A small binder against a bacterial UbiX family flavin prenyltransferase

The starting design was a 69-residue minibinder, modelled with its third strand lying along an extended stretch of a bacterial UbiX family flavin prenyltransferase. Everything said here about structures and binding comes from computational prediction, not measurement.

Target sequence: MRFLVAINGASGVNLALKLAKVLSKENEVYLILSKGALKVLKEENNKKLKKYIKNTNITLLKNDDLAAPVSSGSFKLDAAFYYASSDFLAKASYGFSDTLILRSFAVNLKENRKIIIAPREMPLNELMLKNILKLNKLGCIIAPAIYAKYSKSSFKEFVIGKWCDLLGVEYKKFKRWKSE

Starting binder: GEEELIKELDELVEKLAKELEKYGYIVFVEKDAERNEEGKLVLIATILAFMEDNPKNYIYIIIFMEEEN

Backbone model:
């Protein structure tokens, strides 16, 4: 299968990068990070992107490259995954397409492709919630992962496994905790 | 401790479900609890929500809560 993983600037960028790495073992993965995502990655993990994708076949695309393959409806994707900032949610809801991430989103909507949007949280304030619900009504699956403080290892594997399920990919390291 | 963590999960799930129902979503909730390798309580809830006329484009919320160390 062929996937787009697009990562915006929100806490937990490393979780979305781990998803991209997991998907890339058996699938084609195209990866975009916003400037905000790169900043969050440096601040939260003090690691460079190269270390996350080392020894992978991930194709890294630049967010300002509007000529990249994912900007075209003729470039087939089986699904697109968007790790979402509040900024992305607002701009996508209003049809902005001035970055590769937003352009790819507009294309994937037009092509009726499977789109998964993972906000960092489900905001209860009306403005942010309405943006999320609008994207759902436009045909996007909304899949936030919410964790309590101090949860590190078990949360990560559980969420990656569930996101893989939504994408139709078996995560072999993930055993469903009810089946164990 | 554990009773307070369960209550915190229940309140969050209720808030989210009520808000989604306010906007016309049909909401299903599953809750589960188990213990990690350290014996600490781990709570998981999933919320599945959809509009009746568009059930394939759902909202799937994963909530994960664990006791503090």
């Amino acid at each position: 299968m062929r996937f787009l993983v697009a990562i915006n600037g929100a806490s937990g960028v490393n979780l979305a990068l781990k998803l991209a790495k997991v998907l890339s073992k058996e699938n084609e993965v195209y990866l975009i990070l916003s400037k905000g995502a790169l900043k969050v990655l440096k601040e939260e993990n003090n690691k460079k992107l190269k270390k996350y994708i080392k020894n992978t076949n991930i194709t890294l695309l630049k967010n300002d490259d509007l000529a990249a393959p994912v900007s075209s409806g003729s470039f087939k994707l089986d699904a697109a995954f968007y790790y979402a900032s509040s900024d992305f949610l607002a701009k996508a809801s209003y049809g902005f397409s001035d970055t590769l991430i937003l352009r790819s989103f507009a294309v994937n909507l037009k092509e009726n492709r499977k789109i998964i949007i993972a906000p960092r949280e489900m905001p209860l304030n009306e403005l942010m919630l309405k943006n999320i619900l609008k994207l759902n009504k436009l045909g996007c699956i909304i899949a936030p992962a919410i964790y309590a403080k101090y949860s590190k290892s078990s949360f990560k594997e559980f969420v990656i496994g569930k996101w893989c399920d939504l994408l139709g990919v078996e995560y072999k390291k993930f055993k469903r905790w009810k089946s164990e | 401790g554990e009773e307070e963590l369960i209550k915190e999960l229940d309140e969050l799930v209720e808030k989210l479900a009520k808000e989604l129902e306010k906007y016309g979503y049909i909401v299903f909730v599953e809750k589960d609890a188990e213990r990690n390798e350290e014996g600490k309580l781990v709570l998981i809830a999933t919320i599945l929500a959809f509009m009746e006329d568009n059930p394939k484009n759902y909202i799937y919320i994963i909530i994960f809560m664990e006791e503090e160390n």

Backbone hydrogen bonds tied that strand to target Ile142, Pro144, Ile146 and Ala148. The binder's first helix rested on target Leu124, Leu129 and Leu133, while its other strands reached Phe158 and Trp177. Throughout, residues numbered above 100 belong to the target, and the rest to the binder.

The first mutant changed Leu16 to Tyr, Asp32 to Glu and Ile44 to Arg, and it was predicted to bind better than the start. In the helix, Leu16 had touched only target Leu124, whereas the larger tyrosine also covered Met122 and Ile146. Glu32 traded contact with Trp177 and a salt bridge to Lys178 for a hydrogen bond to Ser179. Arg44 lay against Phe158 and Trp177, as isoleucine had. The wider hydrophobic coverage may have helped, but no substitution was tested alone. All three were kept.

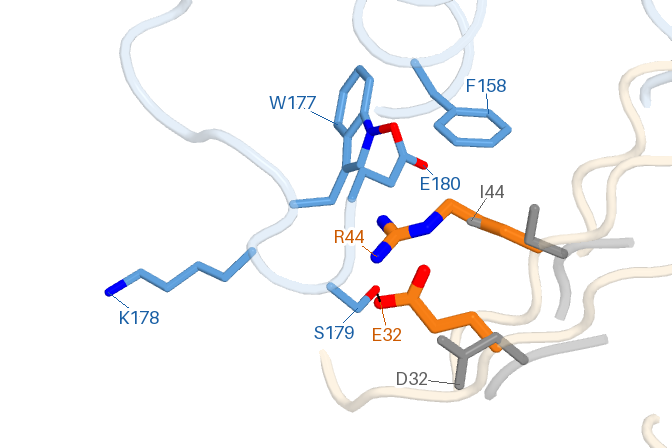
Ile44 to Arg and Asp32 to Glu near target Phe158, Trp177, Lys178 and Ser179, with old side chains gray, new ones orange and target residues blue. Each close-up shows one of several predicted models, with close polar atoms joined by dashes; the text counts only contacts that most of the models share.

Changing Glu37 to Val, Phe64 to His and Glu66 to Arg made predicted binding weaker than in the best design so far. On the third strand, His64 still met target Phe155 and Phe158 but lost Ser154 and the backbone bond to Ala148. A smaller, more polar ring may suit this aromatic patch less well. Arg66 settled against Ser151, while loop position 37 had no lasting contact either way.

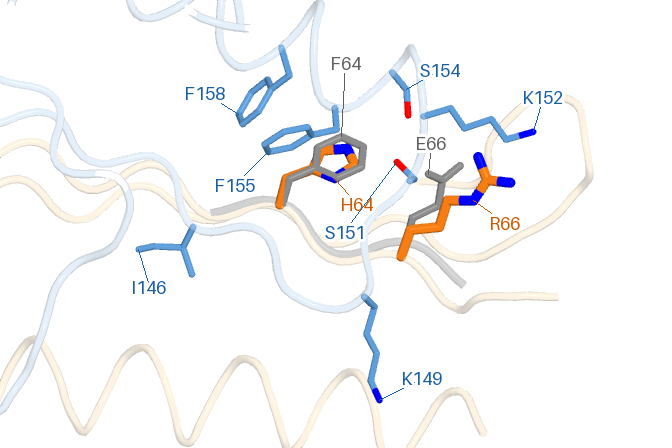
Phe64 to His and Glu66 to Arg beside target Ser151, Ser154, Phe155 and Phe158.

Thr46 to Tyr, in the second strand, left predicted binding essentially unchanged. Threonine had grazed target Lys162, and the new ring leaned on Phe158. Elsewhere, binder Phe64 gained Val159 but lost Ser154, and Tyr60 lost Leu166, so gains and losses may have cancelled. The substitution was dropped.

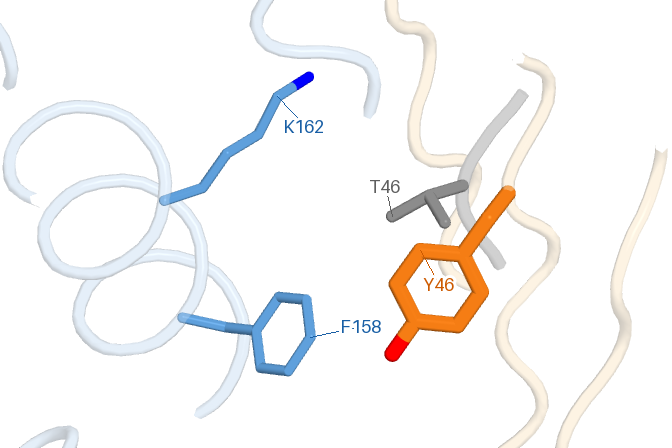
Thr46 to Tyr beside target Phe158 and Lys162.

Leu12 to Phe with Tyr58 to Phe was expected neither to help nor to hurt. Phe12 reached from the helix to target Ile146, where leucine had made no steady contact. In the loop, Phe58 preserved the packing on Ile141 and Leu166 and the backbone bonds to Asn136 and Ile142. This pair was also set aside.

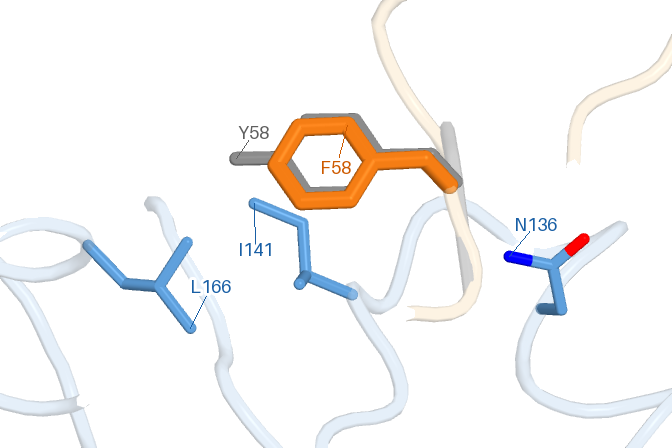
Tyr58 to Phe among target Asn136, Ile141 and Leu166.

The next mutant combined Tyr58 to Phe with Phe64 to Tyr and was predicted to stabilize the complex. Both rings kept their partners, with Tyr64 still against target Ser154, Phe155 and Phe158, and binder Ile62 newly touched Val159. The strand may have seated more snugly, though the contacts hardly explain the gain. Both substitutions were carried forward.

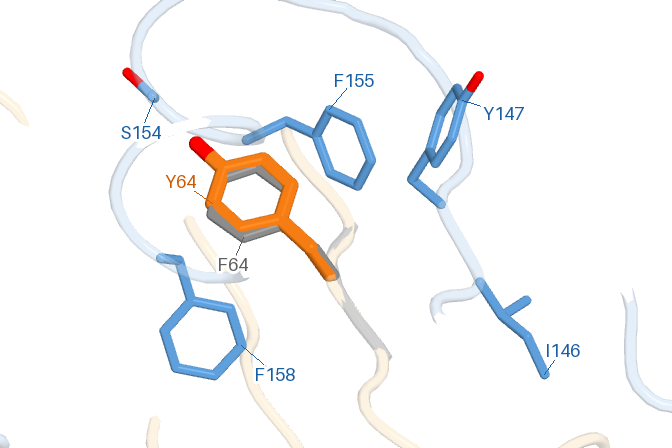
Phe64 to Tyr beside target Ile146, Tyr147, Ser154, Phe155 and Phe158.

With Tyr16 to Val and Thr46 to Asn, predicted binding became much weaker. Tyr16 had spanned target Met122, Leu124 and Ile146 and hydrogen-bonded to the Met122 backbone, but the short valine only touched Met122. Asn46 gave up threonine's contact with Trp177, and binder Ile62 lost its backbone bond to Pro144. A large ring at 16 probably helps seat the helix, although Asn46 may share the blame.

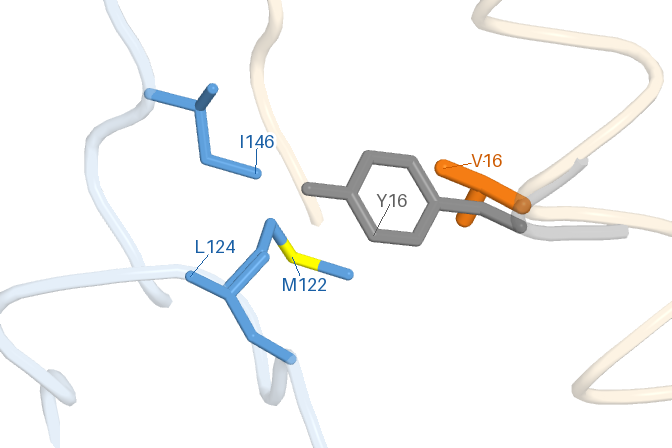
Tyr16 to Val near target Met122, Leu124 and Ile146.

Asn54 to Gly, on its own, was expected to hurt. This loop asparagine had only brushed target Asn136 and Lys137, and glycine made no stable contact. So small a loss explains little, but glycine's flexibility may have loosened the loop leading into the third strand.

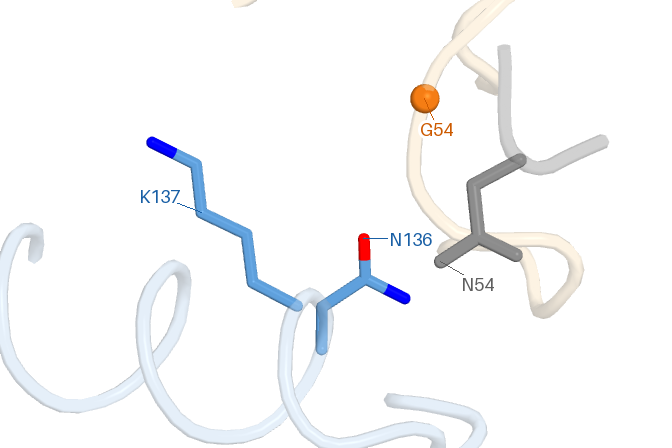
Asn54 to Gly near target Asn136 and Lys137.

Near the binder's C-terminus, Glu68 to Gln made predicted binding stronger. Glutamate had skimmed target Lys149, and the neutral glutamine skimmed Tyr150 and Ser151 as well. Binder Glu8 gained contact with Lys149 and Ile63 with Ile146, while Tyr64 lost its backbone bond to Ala148. Removing the charge may have freed Lys149 to pair with Glu8. This mutant became the best design so far.

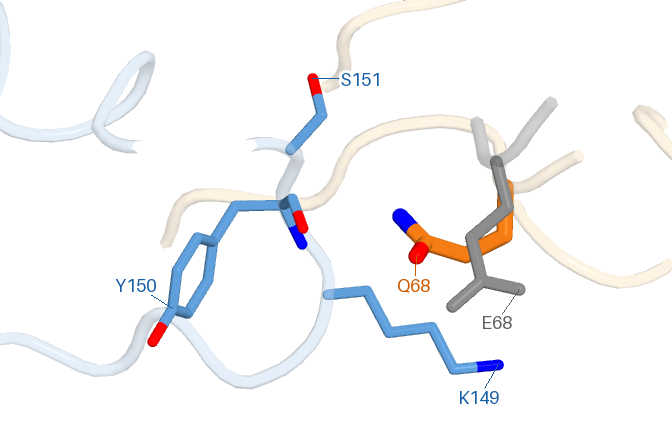
Glu68 to Gln beside target Lys149, Tyr150 and Ser151.

A mutant carrying Glu30 to Ser and Phe58 to Tyr was predicted to bind far worse. On the first strand, Glu30 had lain against target Trp177, a contact the short serine lost. Tyr58 made the same contacts as phenylalanine, but binder Ile62 slipped off Val159. Since the exchange at 58 had seemed neutral alongside Phe12, position 30 is the likelier cause, though it was not isolated.

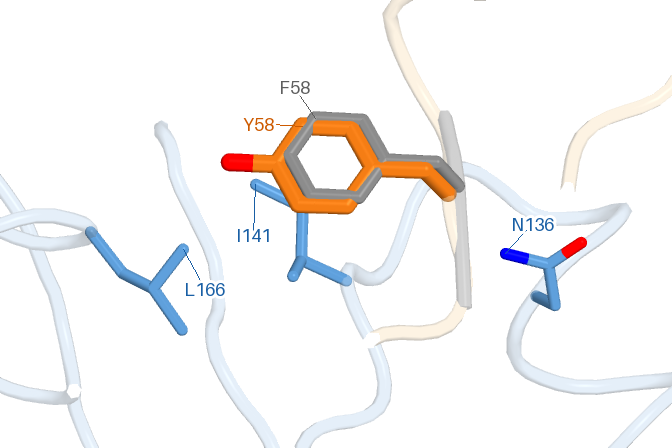
Phe58 to Tyr against target Asn136, Ile141 and Leu166.

Leu5 to Tyr, Glu8 to Gln and Tyr60 to His were together predicted to destabilize the complex severely. Helix position 5 remained marginal to target Lys149, and uncharged Gln8 forfeited the salt bridge to that lysine. On the third strand, His60 kept the backbone bond to Ile142 but no longer covered Lys162 and Leu166. Either the lost charge pair or the smaller ring could have mattered.

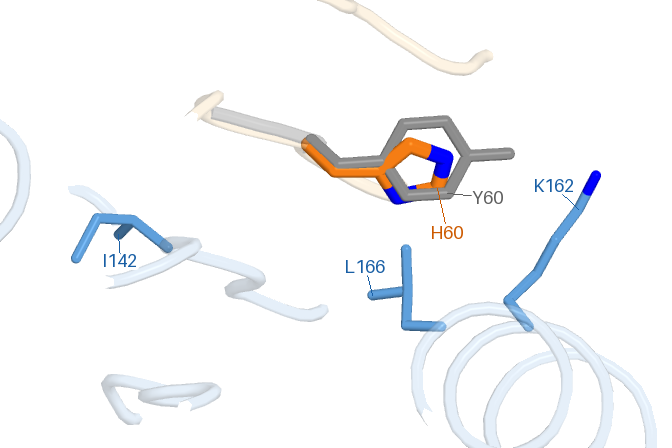
Tyr60 to His near target Ile142, Lys162 and Leu166.

Predicted binding was also much weaker for Glu30 to Met, Glu34 to Asp and Tyr60 to His. Met30 did not hold target Trp177, and position 34 stayed clear of the target. His60 retained Lys162 but again missed Leu166, suggesting that tyrosine's reach is useful. Methionine is long, so if position 30 contributed, length alone cannot replace glutamate there.

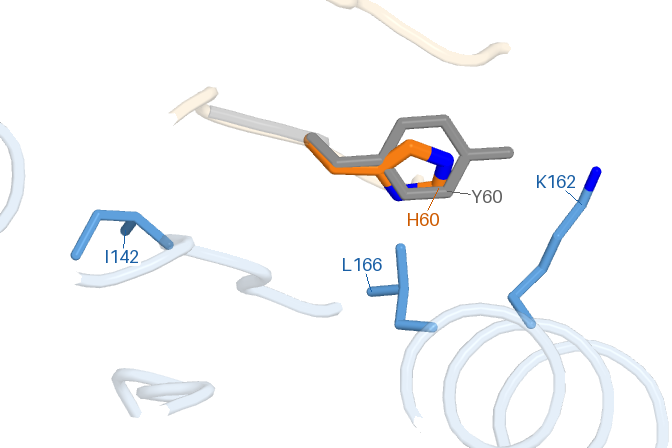
Tyr60 to His with target Ile142, Lys162 and Leu166.

Glu34 to Leu with Ile61 to Arg was expected to hurt badly, and the binder could no longer be placed reliably. Glu34 had made no steady contact, whereas Ile61, in the middle of the third strand, had rested on target Pro144 and Ile146. Forcing a charge into that hydrophobic spot is the more plausible cause.

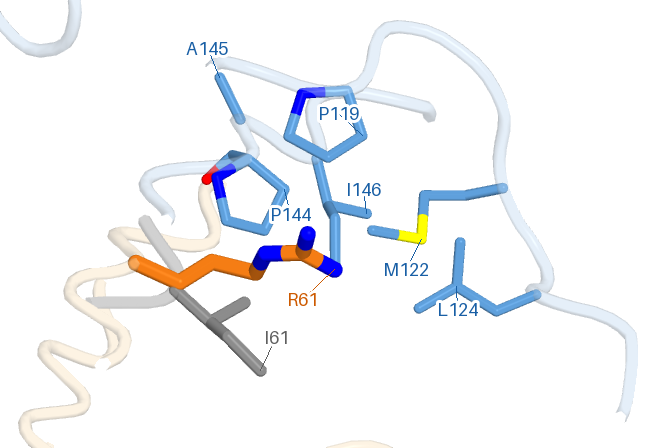
Ile61 to Arg, overlaid on the earlier design's pose, near target Met122, Leu124, Pro144 and Ile146.

The mutant with Glu19 to Lys, Glu34 to Gly and Ile59 to Thr was predicted to bind much worse, and its position on the target was uncertain. Glu19 had touched target Leu129 from the helix, and Ile59 had sat against Asn136 and Ile142. Threonine offers less hydrophobic surface, but the charge reversal at 19 or a flexible glycine in the first strand could also be responsible.

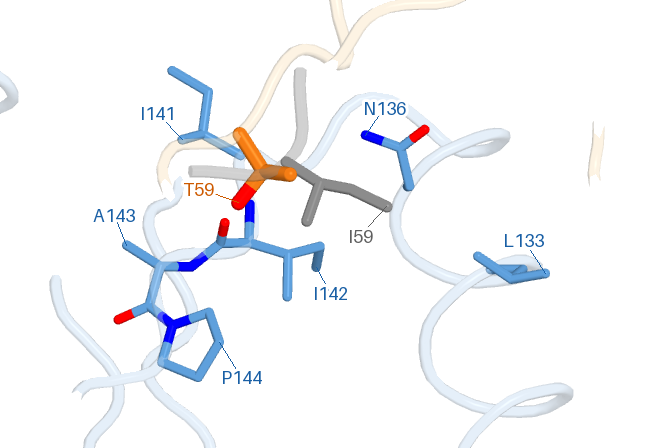
Ile59 to Thr, overlaid on the earlier design's pose, near target Leu133, Asn136 and Ile142.

Combining Leu12 to Phe, Glu30 to Arg and Ile62 to Phe greatly weakened predicted binding. Phe12 met target Ala148, where leucine had just grazed Ile146. Arg30 left Trp177 for Glu180 and hydrogen bonds with Ser179. Ile62 had fitted among Ala145, Phe158, Val159 and Lys162, and the bulkier ring lost Val159 while reaching Ala143 and Trp163. These new contacts apparently did not make up for the old fit.

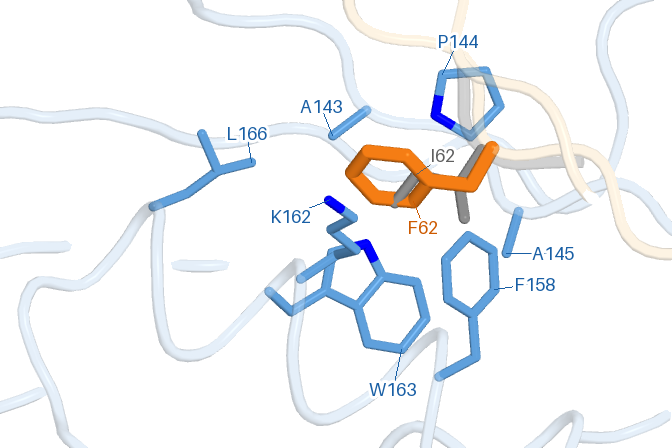
Ile62 to Phe among target Ala143, Ala145, Phe158, Lys162 and Trp163.

Ile62 to Phe alone was predicted to destabilize the complex greatly, so it could account for the previous result. Its backbone bonds survived, but the ring abandoned target Ala145 and Val159 for Ala143, Trp163 and Leu166, and binder Tyr60 lost Lys162. The pocket seems to suit a compact, branched side chain, with a ring crowding its neighbours.

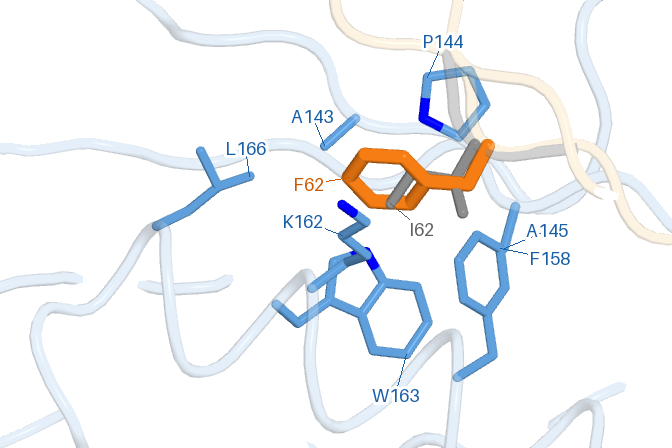
Ile62 to Phe beside target Ala145, Phe158, Lys162, Trp163 and Leu166.

Tyr23 to Asp, Asn57 to Leu and Tyr64 to Trp gave far weaker predicted binding and no dependable binding arrangement. Helix residue Tyr23 had covered target Leu129 and Leu133, poor partners for a charged aspartate. Loop residue Asn57 had met Asn136 and Gly139. Tyr64 had nestled among Tyr147, Tyr150, Phe155 and Phe158 and hydrogen-bonded to Ser154, a space tryptophan may overfill. Their separate effects are unknown.

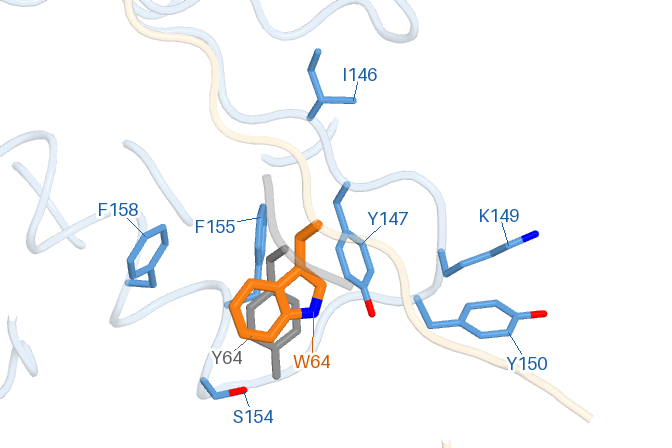
Tyr64 to Trp, overlaid on the earlier design's pose, near target Tyr147, Tyr150, Ser154, Phe155 and Phe158.

The best design overall carried Tyr16, Glu32, Arg44, Phe58, Tyr64 and Gln68. It was predicted to bind far better than the start, with a confidently modelled interface.

Final binder: GEEELIKELDELVEKYAKELEKYGYIVFVEKEAERNEEGKLVLRATILAFMEDNPKNFIYIIIYMEEQN

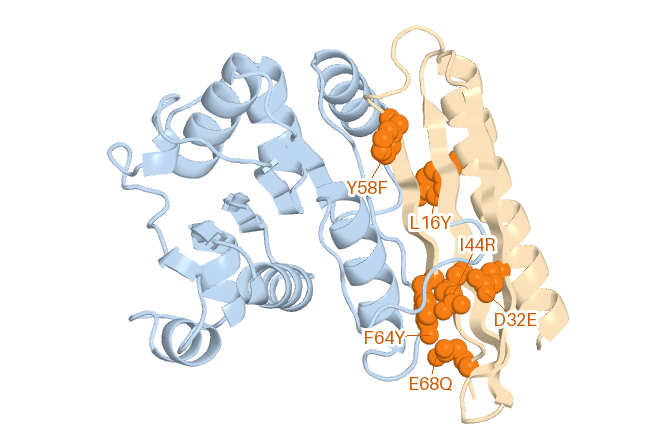
The final complex, with the target pale blue, the binder pale orange and side chains that differ from the start as orange spheres.

For this target, the predictions favor a binder strand paired along target Ile142 to Ile146, with hydrophobic isoleucines at binder positions 59, 61 and 62. Around them, they favor phenylalanine at 58 and tyrosine at 60 against target Leu166, and tyrosine at 64 beside Phe155 and Phe158. On the binder's helix, tyrosines at 16 and 23 cover the target's methionine and leucine patch. At the edges, the favored residues are Glu8 facing Lys149, Glu30 facing Trp177, asparagine at 54 and neutral glutamine at 68.

The clearest things the predictions disfavor are phenylalanine at 62 and glycine at 54, each tested alone. More tentatively, because the substitutions came in groups, they argue against smaller side chains at 16 and 60, histidine or tryptophan at 64, replacing Glu30, and polar or charged residues at 23, 59 and 61.